# Pairing a minibinder with a strand edge on PLCG1

An exposed β-strand edge poses a two-part chemical problem. Its backbone needs hydrogen-bond partners to replace water, while the oily and aromatic side chains on either face need matching shapes to cover them. Here a 77-residue minibinder meets such a site on PLCG1 from the mussel Mytilus edulis. All structures and binding effects are computed, and none was measured.

Target sequence: MAAQSSVNVAQSAFVCQLCDHNKVEWKCEECGIFLCSTCKEKIHPRLKSSEKHRIVSIQDIWKNIEPWNYGKMTRVEADTLLKKYNHMGDGAFLVRESRTLTGNYILSILIKDETVHLRIHTKEESGQLKYDFNGNLFDSLDNYIEFLKHGTHIFVFGVSDKAISLTKPIPK

Starting binder: SDEARRFLARLGLSERQRRELKAFLEDLREEARRDARARARRGQPPKPPSVILVLPGSQTPVFLSERQIEAILAELQ

The two are predicted to dock like this:
């Protein structure tokens, strides 16, 4: 079942829905609105039953929706970050978009103290972009990643002696 | 097949690497066969193998069908 994204609104440039000019930093789950810190502290508390509302950081929302998604990032930046988290062991990973080939996603994985970078293949099928893992087609990167976490699907010849699975995303 | 032969030639493997590749592909073939039998028992269509091969220094994974695995194994004898 494909989950419809609650972020149909542009992710980074919209403004507070209470004051219409300050940068969004929070979301109230019950009200379904995005608000700035000023309105979170001064306006939202005036709403009925607001003390029972869950107000979450927009930054935490982005981390939780796609915790592995690092946006545009170079290979060198990914190497540095993965080496910093070498203690997480084999399968620790992130997904990045190539800075030189826009629209090309790269899976960067820690394996045996080395970093491995794999291009994520795509295929257009009936006007829809699909993520292609050896003929297994996925509707989203999230589904693609979840598939790789549940099973040993990646064999790095000359580096490891067994196929590995993805484990945990590198923490942001 | 000519495709499998050209694939192996492009890799330039040492004898040790050829043995490692052969052993891995034999394991993958057996896993694929087990999965295919299980799927057939459930009335499900066959799927391509769910493992990819990543070569050192390459960002492009090698996707292998069961037929390609068989052809490569025939060349690795």
């Amino acid at each position: 079942m494909a989950a419809q994204s609650s972020v149909n609104v542009a992710q980074s440039a919209f403004v507070c829905q209470l004051c219409d000019h300050n940068k969004v930093e929070w979301k109230c789950e019950e009200c379904g609105i995005f608000l700035c810190s000023t309105c979170k502290e001064k306006i939202h508390p005036r709403l009925k039953s607001s003390e029972k509302h869950r107000i979450v950081s927009i930054q935490d929302i982005w981390k939780n929706i796609e915790p592995w998604n690092y946006g545009k990032m170079t290979r060198v930046e990914a190497d540095t970050l993965l080496k910093k988290y070498n203690h997480m062991g084999d399968g620790a990973f992130l997904v990045r978009e190539s800075r030189t080939l826009t629209g090309n996603y790269i899976l960067s994985i820690l394996i045996k103290d080395e970093t491995v970078h794999l291009r994520i293949h795509t295929k257009e099928e009936s006007g829809q972009l699909k993520y292609d893992f050896n003929g297994n087609l996925f509707d989203s990167l999230d589904n693609y990643i979840e598939f790789l976490k549940h099973g040993t699907h990646i064999f790095v010849f000359g580096v490891s002696d067994k196929a590995i699975s993805l484990t945990k995303p590198i923490p942001k | 097949s000519d495709e499998a032969r050209r694939f192996l030639a492009r890799l330039g493997l040492s004898e040790r690497q050829r043995r490692e590749l052969k052993a891995f592909l034999e394991d993958l073939r057996e896993e694929a066969r087990r999965d295919a039998r299980a799927r057939a028992r459930r009335g499900q269509p066959p799927k391509p193998p769910s493992v990819i091969l990543v070569l050192p220094g390459s960002q492009t994974p090698v996707f292998l069908s069961e037929r390609q695995i068989e052809a490569i194994l025939a060349e690795l004898q």

Residues numbered above 100 belong to the target, and lower numbers to the binder. At the start, the binder's first strand pairs with the target backbone at His153, Phe155 and Phe157. Its second helix lies against Phe155 and Phe157, and its second strand reaches Arg119, His121 and Phe133. Each step makes one mutation in the incumbent, the best design so far.

## The helix and the two strands

Step 1. Upon mutation of leucine 21 to glutamate, the complex is predicted to form less readily. Leu21, on the second helix, rests against the target's Phe157, whereas the variant has no reliable placement on the target. A carboxylate is probably too costly to strip of water beside an aromatic ring. The starting design remains the incumbent.

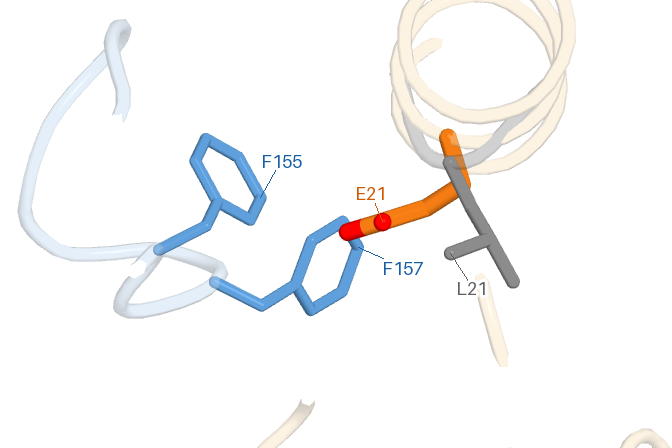
Leucine 21 to glutamate, overlaid on the earlier pose near Phe155 and Phe157, with the old side chain gray, the new one orange and target residues blue. Each close-up shows one of several predicted models, with close polar atoms joined by dashes; some don't hold up in repeat predictions, and the text doesn't count them.

Step 2. Carrying isoleucine 52 to phenylalanine, the binder is predicted to bind less well than the incumbent. Ile52, on the first strand, touches Phe133 and Ile154 while its backbone hydrogen-bonds to His153 and Phe155. No dependable complex emerges with the ring, which may be too bulky here, and isoleucine stays.

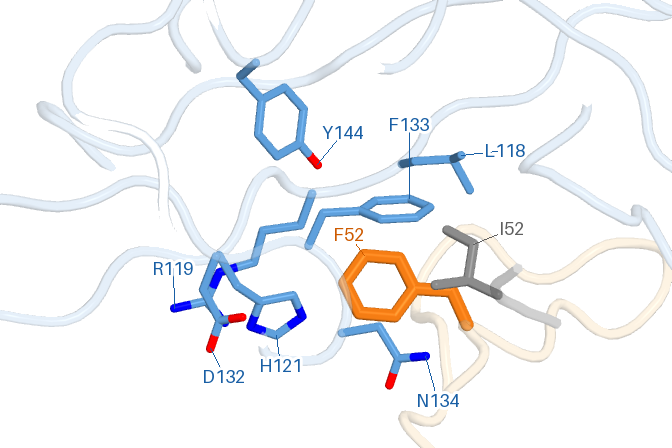
Isoleucine 52 to phenylalanine, overlaid on the earlier pose near Leu118, Phe133 and Tyr144.

Step 3. Were the binder to take on proline 61 to glutamine, the predicted result would be improved binding. Pro61, on the second strand, leans on His121. Gln61 instead lies against Leu118 and Arg119 and hydrogen-bonds to the Arg119 backbone. Glutamine brings an amide side chain and restores the backbone NH that proline lacks, and either could help at a strand edge. Elsewhere, binder Phe24 gains contact with His153, Ser50 with Phe133 and Lys47 with the His150 backbone, while Val51, Leu53 and Gln59 each lose a contact. This variant becomes the incumbent.

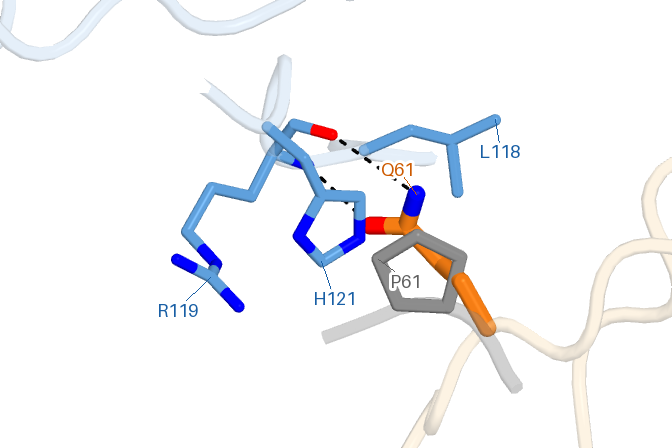
Proline 61 to glutamine, with Leu118, Arg119 and His121.

Step 4. The mutation is isoleucine 52 to asparagine, and predicted affinity worsens sharply. In the incumbent, Ile52 nestles among Leu118, Phe133, Thr152 and Ile154. Asparagine is polar and a poor strand former, which may be why the variant finds no settled pose. It is dropped.

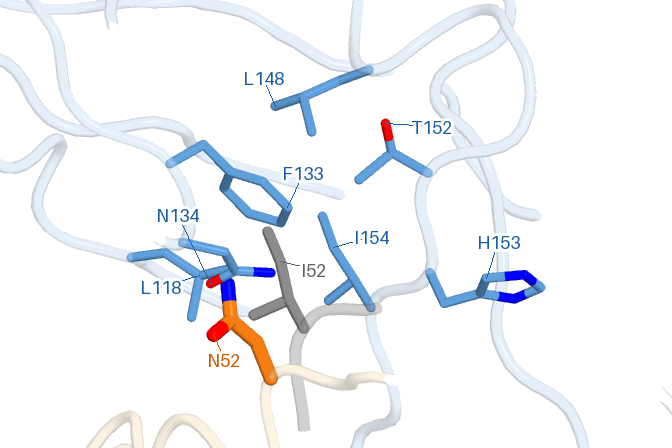
Isoleucine 52 to asparagine, with Leu118, Phe133, Thr152 and Ile154.

Step 5. The affinity computed for glutamine 61 to methionine trails far behind the incumbent's, so Gln61 stays. Methionine has similar reach but no amide to bond with the Arg119 backbone, and the complex becomes uncertain. Losing that bond may be only part of the cause, since the starting design docks with proline here.

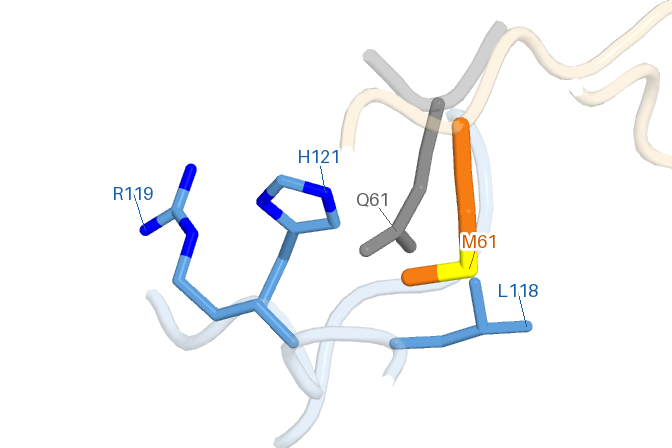
Glutamine 61 to methionine, overlaid on the earlier pose near Leu118, Arg119 and His121.

## The paired strand and the helix beside it

Step 6. Applied to the Gln61 incumbent, isoleucine 52 to phenylalanine is predicted to be detrimental. This time the binder docks, keeping its backbone bonds to His153 and Phe155. The ring touches Leu118 and Ile154 but loses Phe133 and Thr152. Binder Ser50 and Pro56 make new contacts, while Ser50 leaves Phe133, Phe24 leaves His153 and Phe63 leaves His121. The ring seems to fit only by displacing its neighbours, and it is not kept.

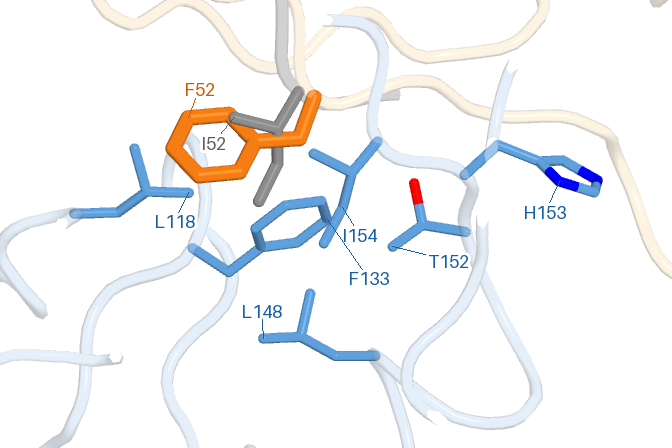
Isoleucine 52 to phenylalanine, with Leu118, Phe133, Thr152 and Ile154.

Step 7. Upon mutation of isoleucine 52 to glutamine, the complex is expected to form far less readily, and no trustworthy pose appears. The extra length over asparagine brings no rescue, presumably because an amide still faces a largely hydrophobic pocket. The incumbent stands.

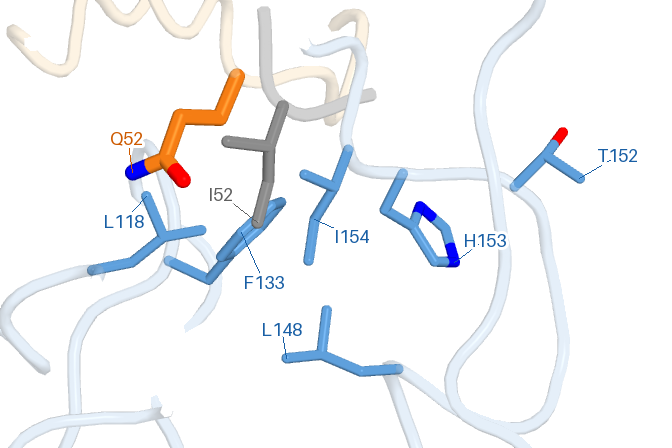
Isoleucine 52 to glutamine, with Leu118, Phe133, Leu148 and Ile154.

Step 8. Carrying isoleucine 52 to valine, the binder is impaired in predicted binding. Valine preserves the strand pairing and the contacts with Phe133 and Ile154, but no longer reaches Leu118 or Thr152. One carbon shorter, it probably underfills the pocket. Binder Val51 and Leu53 regain contacts, but Gln17, Lys47 and Ser50 each lose one, and Glu20 comes near the like-charged Asp161. Ile52 is retained.

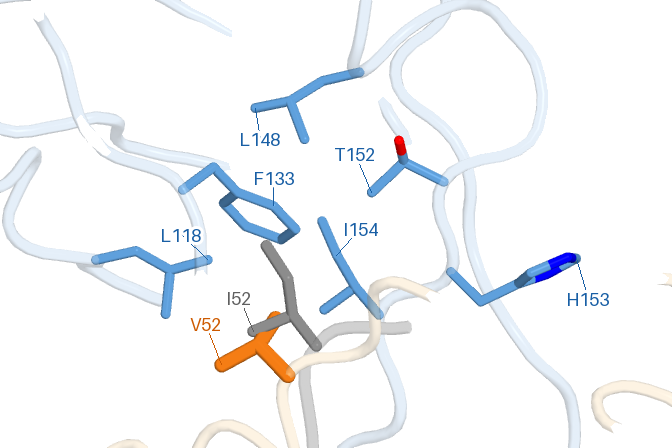
Isoleucine 52 to valine, with Leu118, Phe133, Thr152 and Ile154.

Step 9. Were the binder to take on leucine 21 to aspartate, a large loss of binding would be expected. As with glutamate, a charge replaces the hydrocarbon against Phe157, and the binder cannot be placed with confidence. Aspartate is also a poor helix former, which may add to the cost. Leu21 stays.

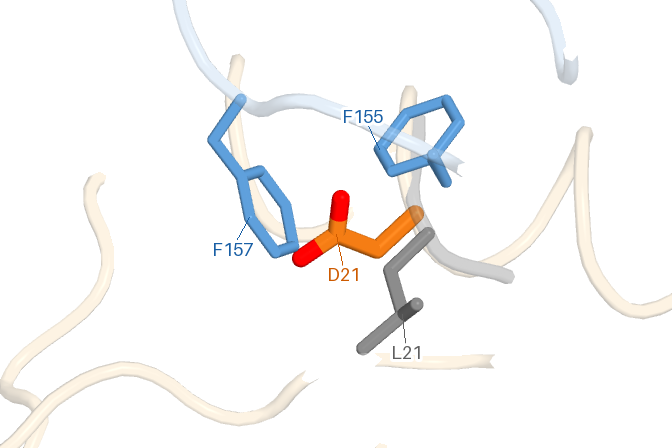
Leucine 21 to aspartate, overlaid on the earlier pose near Phe155 and Phe157.

Step 10. With isoleucine 52 changed to arginine, computed affinity drops steeply and the docking becomes unreliable. A long, charged side chain probably finds neither room nor a counter-charge among Leu118, Phe133 and Ile154. The mutation is discarded.

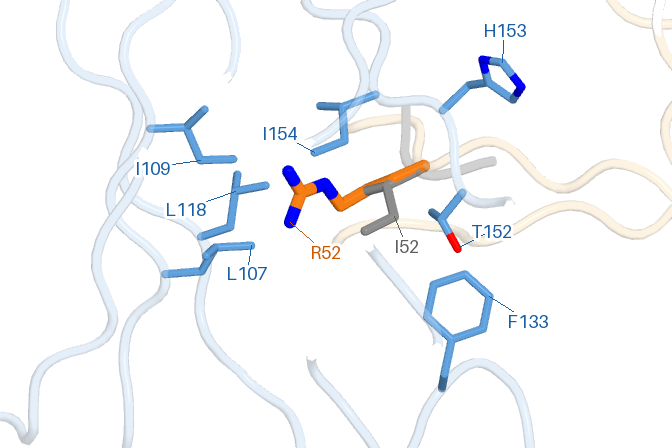
Isoleucine 52 to arginine, overlaid on the earlier pose near Leu107, Ile109, Leu118, Phe133 and Ile154.

## Around the target's His153

Step 11. The affinity predicted for glutamate 31 to lysine exceeds the incumbent's, and Lys31 is carried forward. Glu31, on the second helix, only grazes His153, and lysine makes no lasting contact with the target. Binder Phe24 also loses its contact with His153. The contacts do not explain the gain, though the charge reversal might act on the binder's own helix or on longer-range electrostatics.

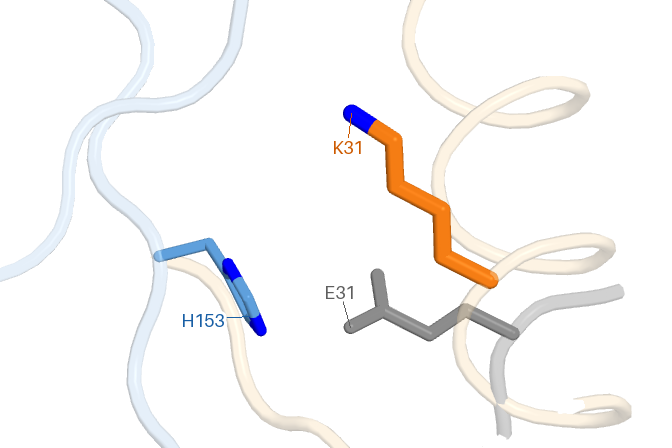
Glutamate 31 to lysine, with His153.

Step 12. Applied to this binder, leucine 28 to tyrosine is predicted to be strongly detrimental. Both side chains reach from the second helix to His153. With tyrosine, binder Ser50 loses its backbone bond to Gly151 and Gln68 its hydrogen bond to Asn134, although Ser50 gains contact with Thr152 and Leu53 with Phe157. The larger ring may nudge the binder out of its seat. Leu28 remains.

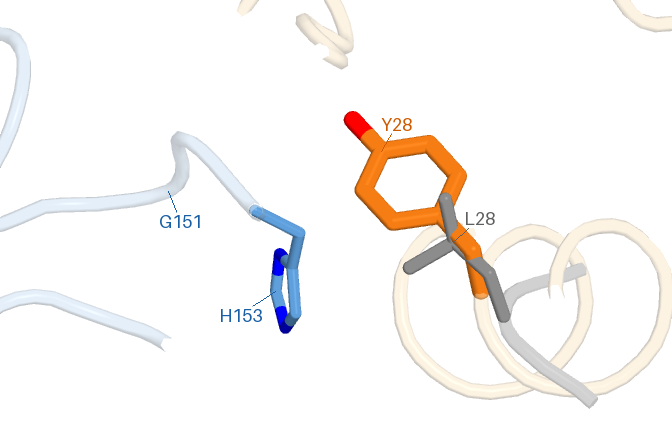
Leucine 28 to tyrosine, with Gly151 and His153.

## Both faces of the binder's sheet

Step 13. Upon mutation of isoleucine 52 to phenylalanine in the Lys31 incumbent, the modelled complex forms far less readily. No credible pose survives to replace isoleucine's contacts with Leu118, Phe133, Thr152 and Ile154. The size of the penalty varies with the background, but its direction again suggests a poor fit for the ring. Isoleucine stays.

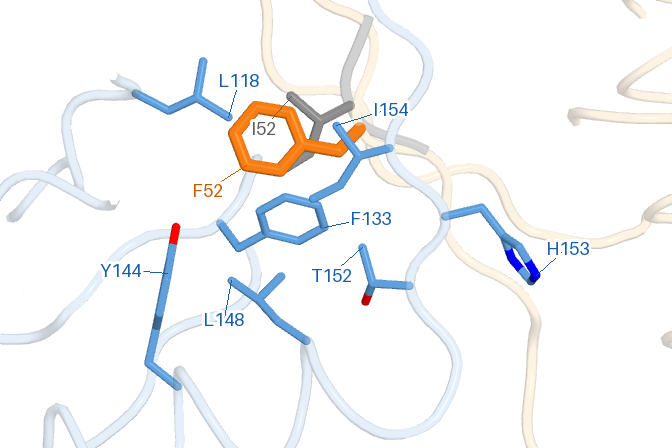
Isoleucine 52 to phenylalanine, with Leu118, Phe133, Tyr144 and Ile154.

Step 14. Carrying isoleucine 52 to threonine, the binder is greatly impaired in predicted binding and has no well-defined position on the target. Threonine is β-branched and suits strands, so backbone preference alone seems insufficient. It resembles valine, which still docks, but has a hydroxyl in place of one methyl, pointing to polarity as the added cost. It is set aside.

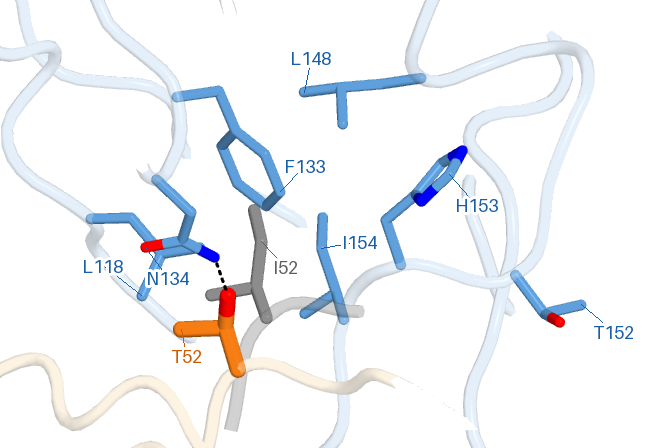
Isoleucine 52 to threonine, with Leu118, Phe133, Thr152 and Ile154.

Step 15. Were the binder to take on threonine 60 to valine, the predicted result would be a large improvement in binding. Neither residue at this second-strand position touches the target steadily. Instead, binder Glu20 now lies against Phe155 and Phe157 and hydrogen-bonds to the Gly158 backbone, while Lys47 lets go of His150 and Ser50 loses its backbone bond to Gly151. Exchanging a hydroxyl for a methyl may firm up the binder's own packing and so reposition the helix, though the contacts do not establish this. The variant becomes the incumbent.

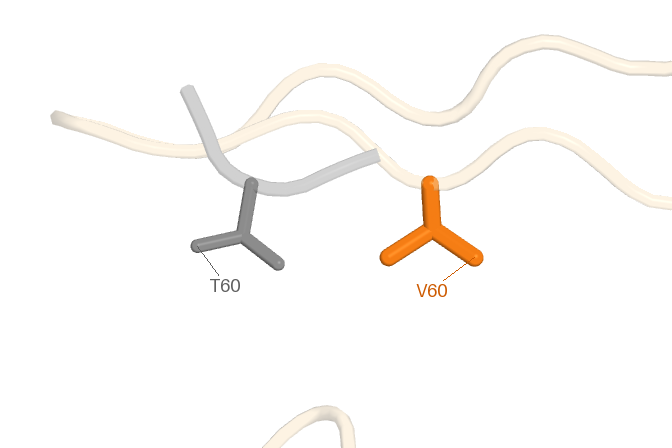
Threonine 60 to valine, with the old binder overlaid on the new pose and no target residue near enough to draw.

Step 16. The mutation is leucine 53 to alanine, and expected affinity worsens greatly. Leu53, on the first strand, covers Phe155 and Phe157, on the opposite face from Ile52. A lone methyl probably leaves a gap beside both rings, and the variant has no convincing pose. Leucine is kept.

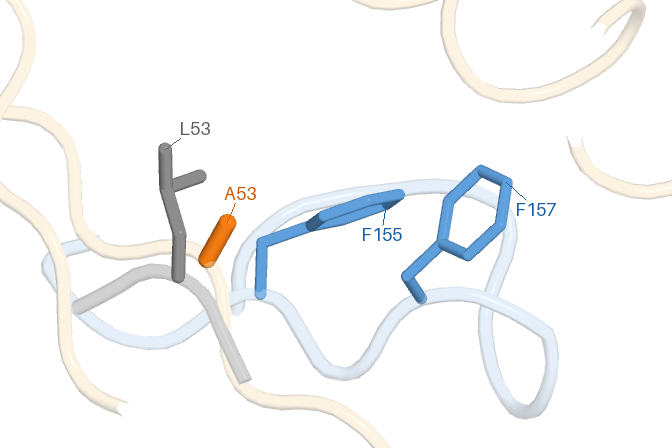
Leucine 53 to alanine, with Phe155 and Phe157.

Step 17. The affinity computed for valine 51 to tryptophan falls far short of the incumbent's. Val51, on the first strand, only brushes Phe133, Thr152 and His153, yet with tryptophan the pose is no longer dependable. Light contact need not mean spare room: the indole may crowd the strand pairing or the binder's own fold. Val51 stays.

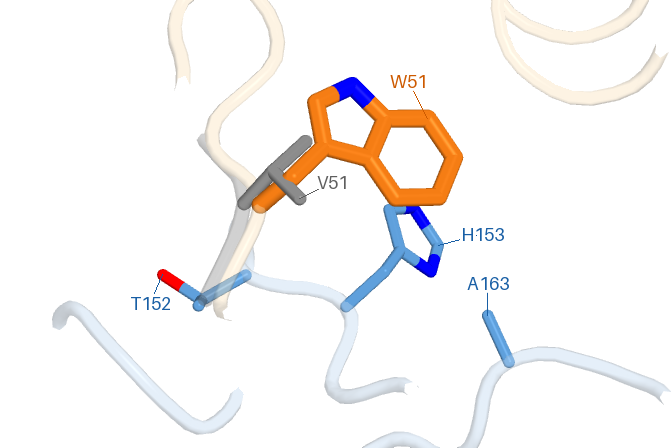
Valine 51 to tryptophan, with Thr152, His153 and Ala163.

## What the site asks of a binder

The best design combines proline 61 to glutamine, glutamate 31 to lysine and threonine 60 to valine. It is predicted to bind far better than the start, with a confidently modelled interface.

Final binder: SDEARRFLARLGLSERQRRELKAFLEDLREKARRDARARARRGQPPKPPSVILVLPGSQVQVFLSERQIEAILAELQ

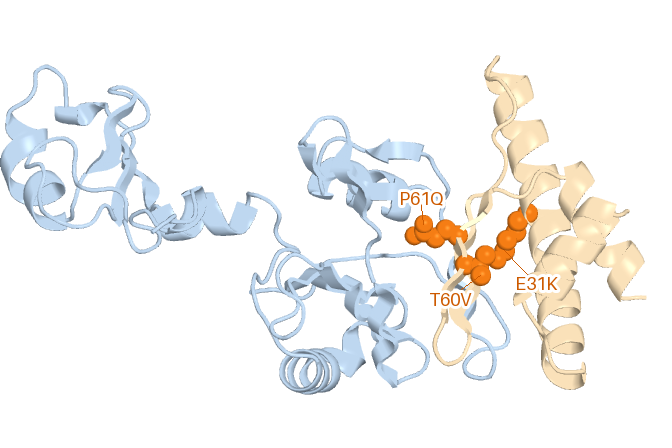
The final complex, with the target pale blue, the binder pale orange and the side chains that differ from the start as orange spheres.

The predictions favor a strand whose backbone, at binder positions 50, 52 and 54, pairs with the target's His153, Phe155 and Phe157, with hydrophobic side chains on both faces. On one face, position 52 needs a medium-sized, branched hydrocarbon among Leu118, Phe133 and Ile154, and isoleucine outperforms every substitute tried. On the other, Leu53 and the helix's Leu21 and Phe24 cover the Phe155 and Phe157 rings, with Leu28 against His153.

On the second strand, the predictions favor glutamine at 61. Its partners shift as the design changes, and in the final model it hydrogen-bonds to Tyr144 and the Asn134 backbone while touching His121 and Phe133. Val60 and Lys31 are favored despite making no steady target contact, so positions off the interface also deserve attention.

The changes to avoid are polar, charged, smaller or aromatic residues at 52, acids at 21, alanine at 53, methionine at 61, and large rings at 28 and 51.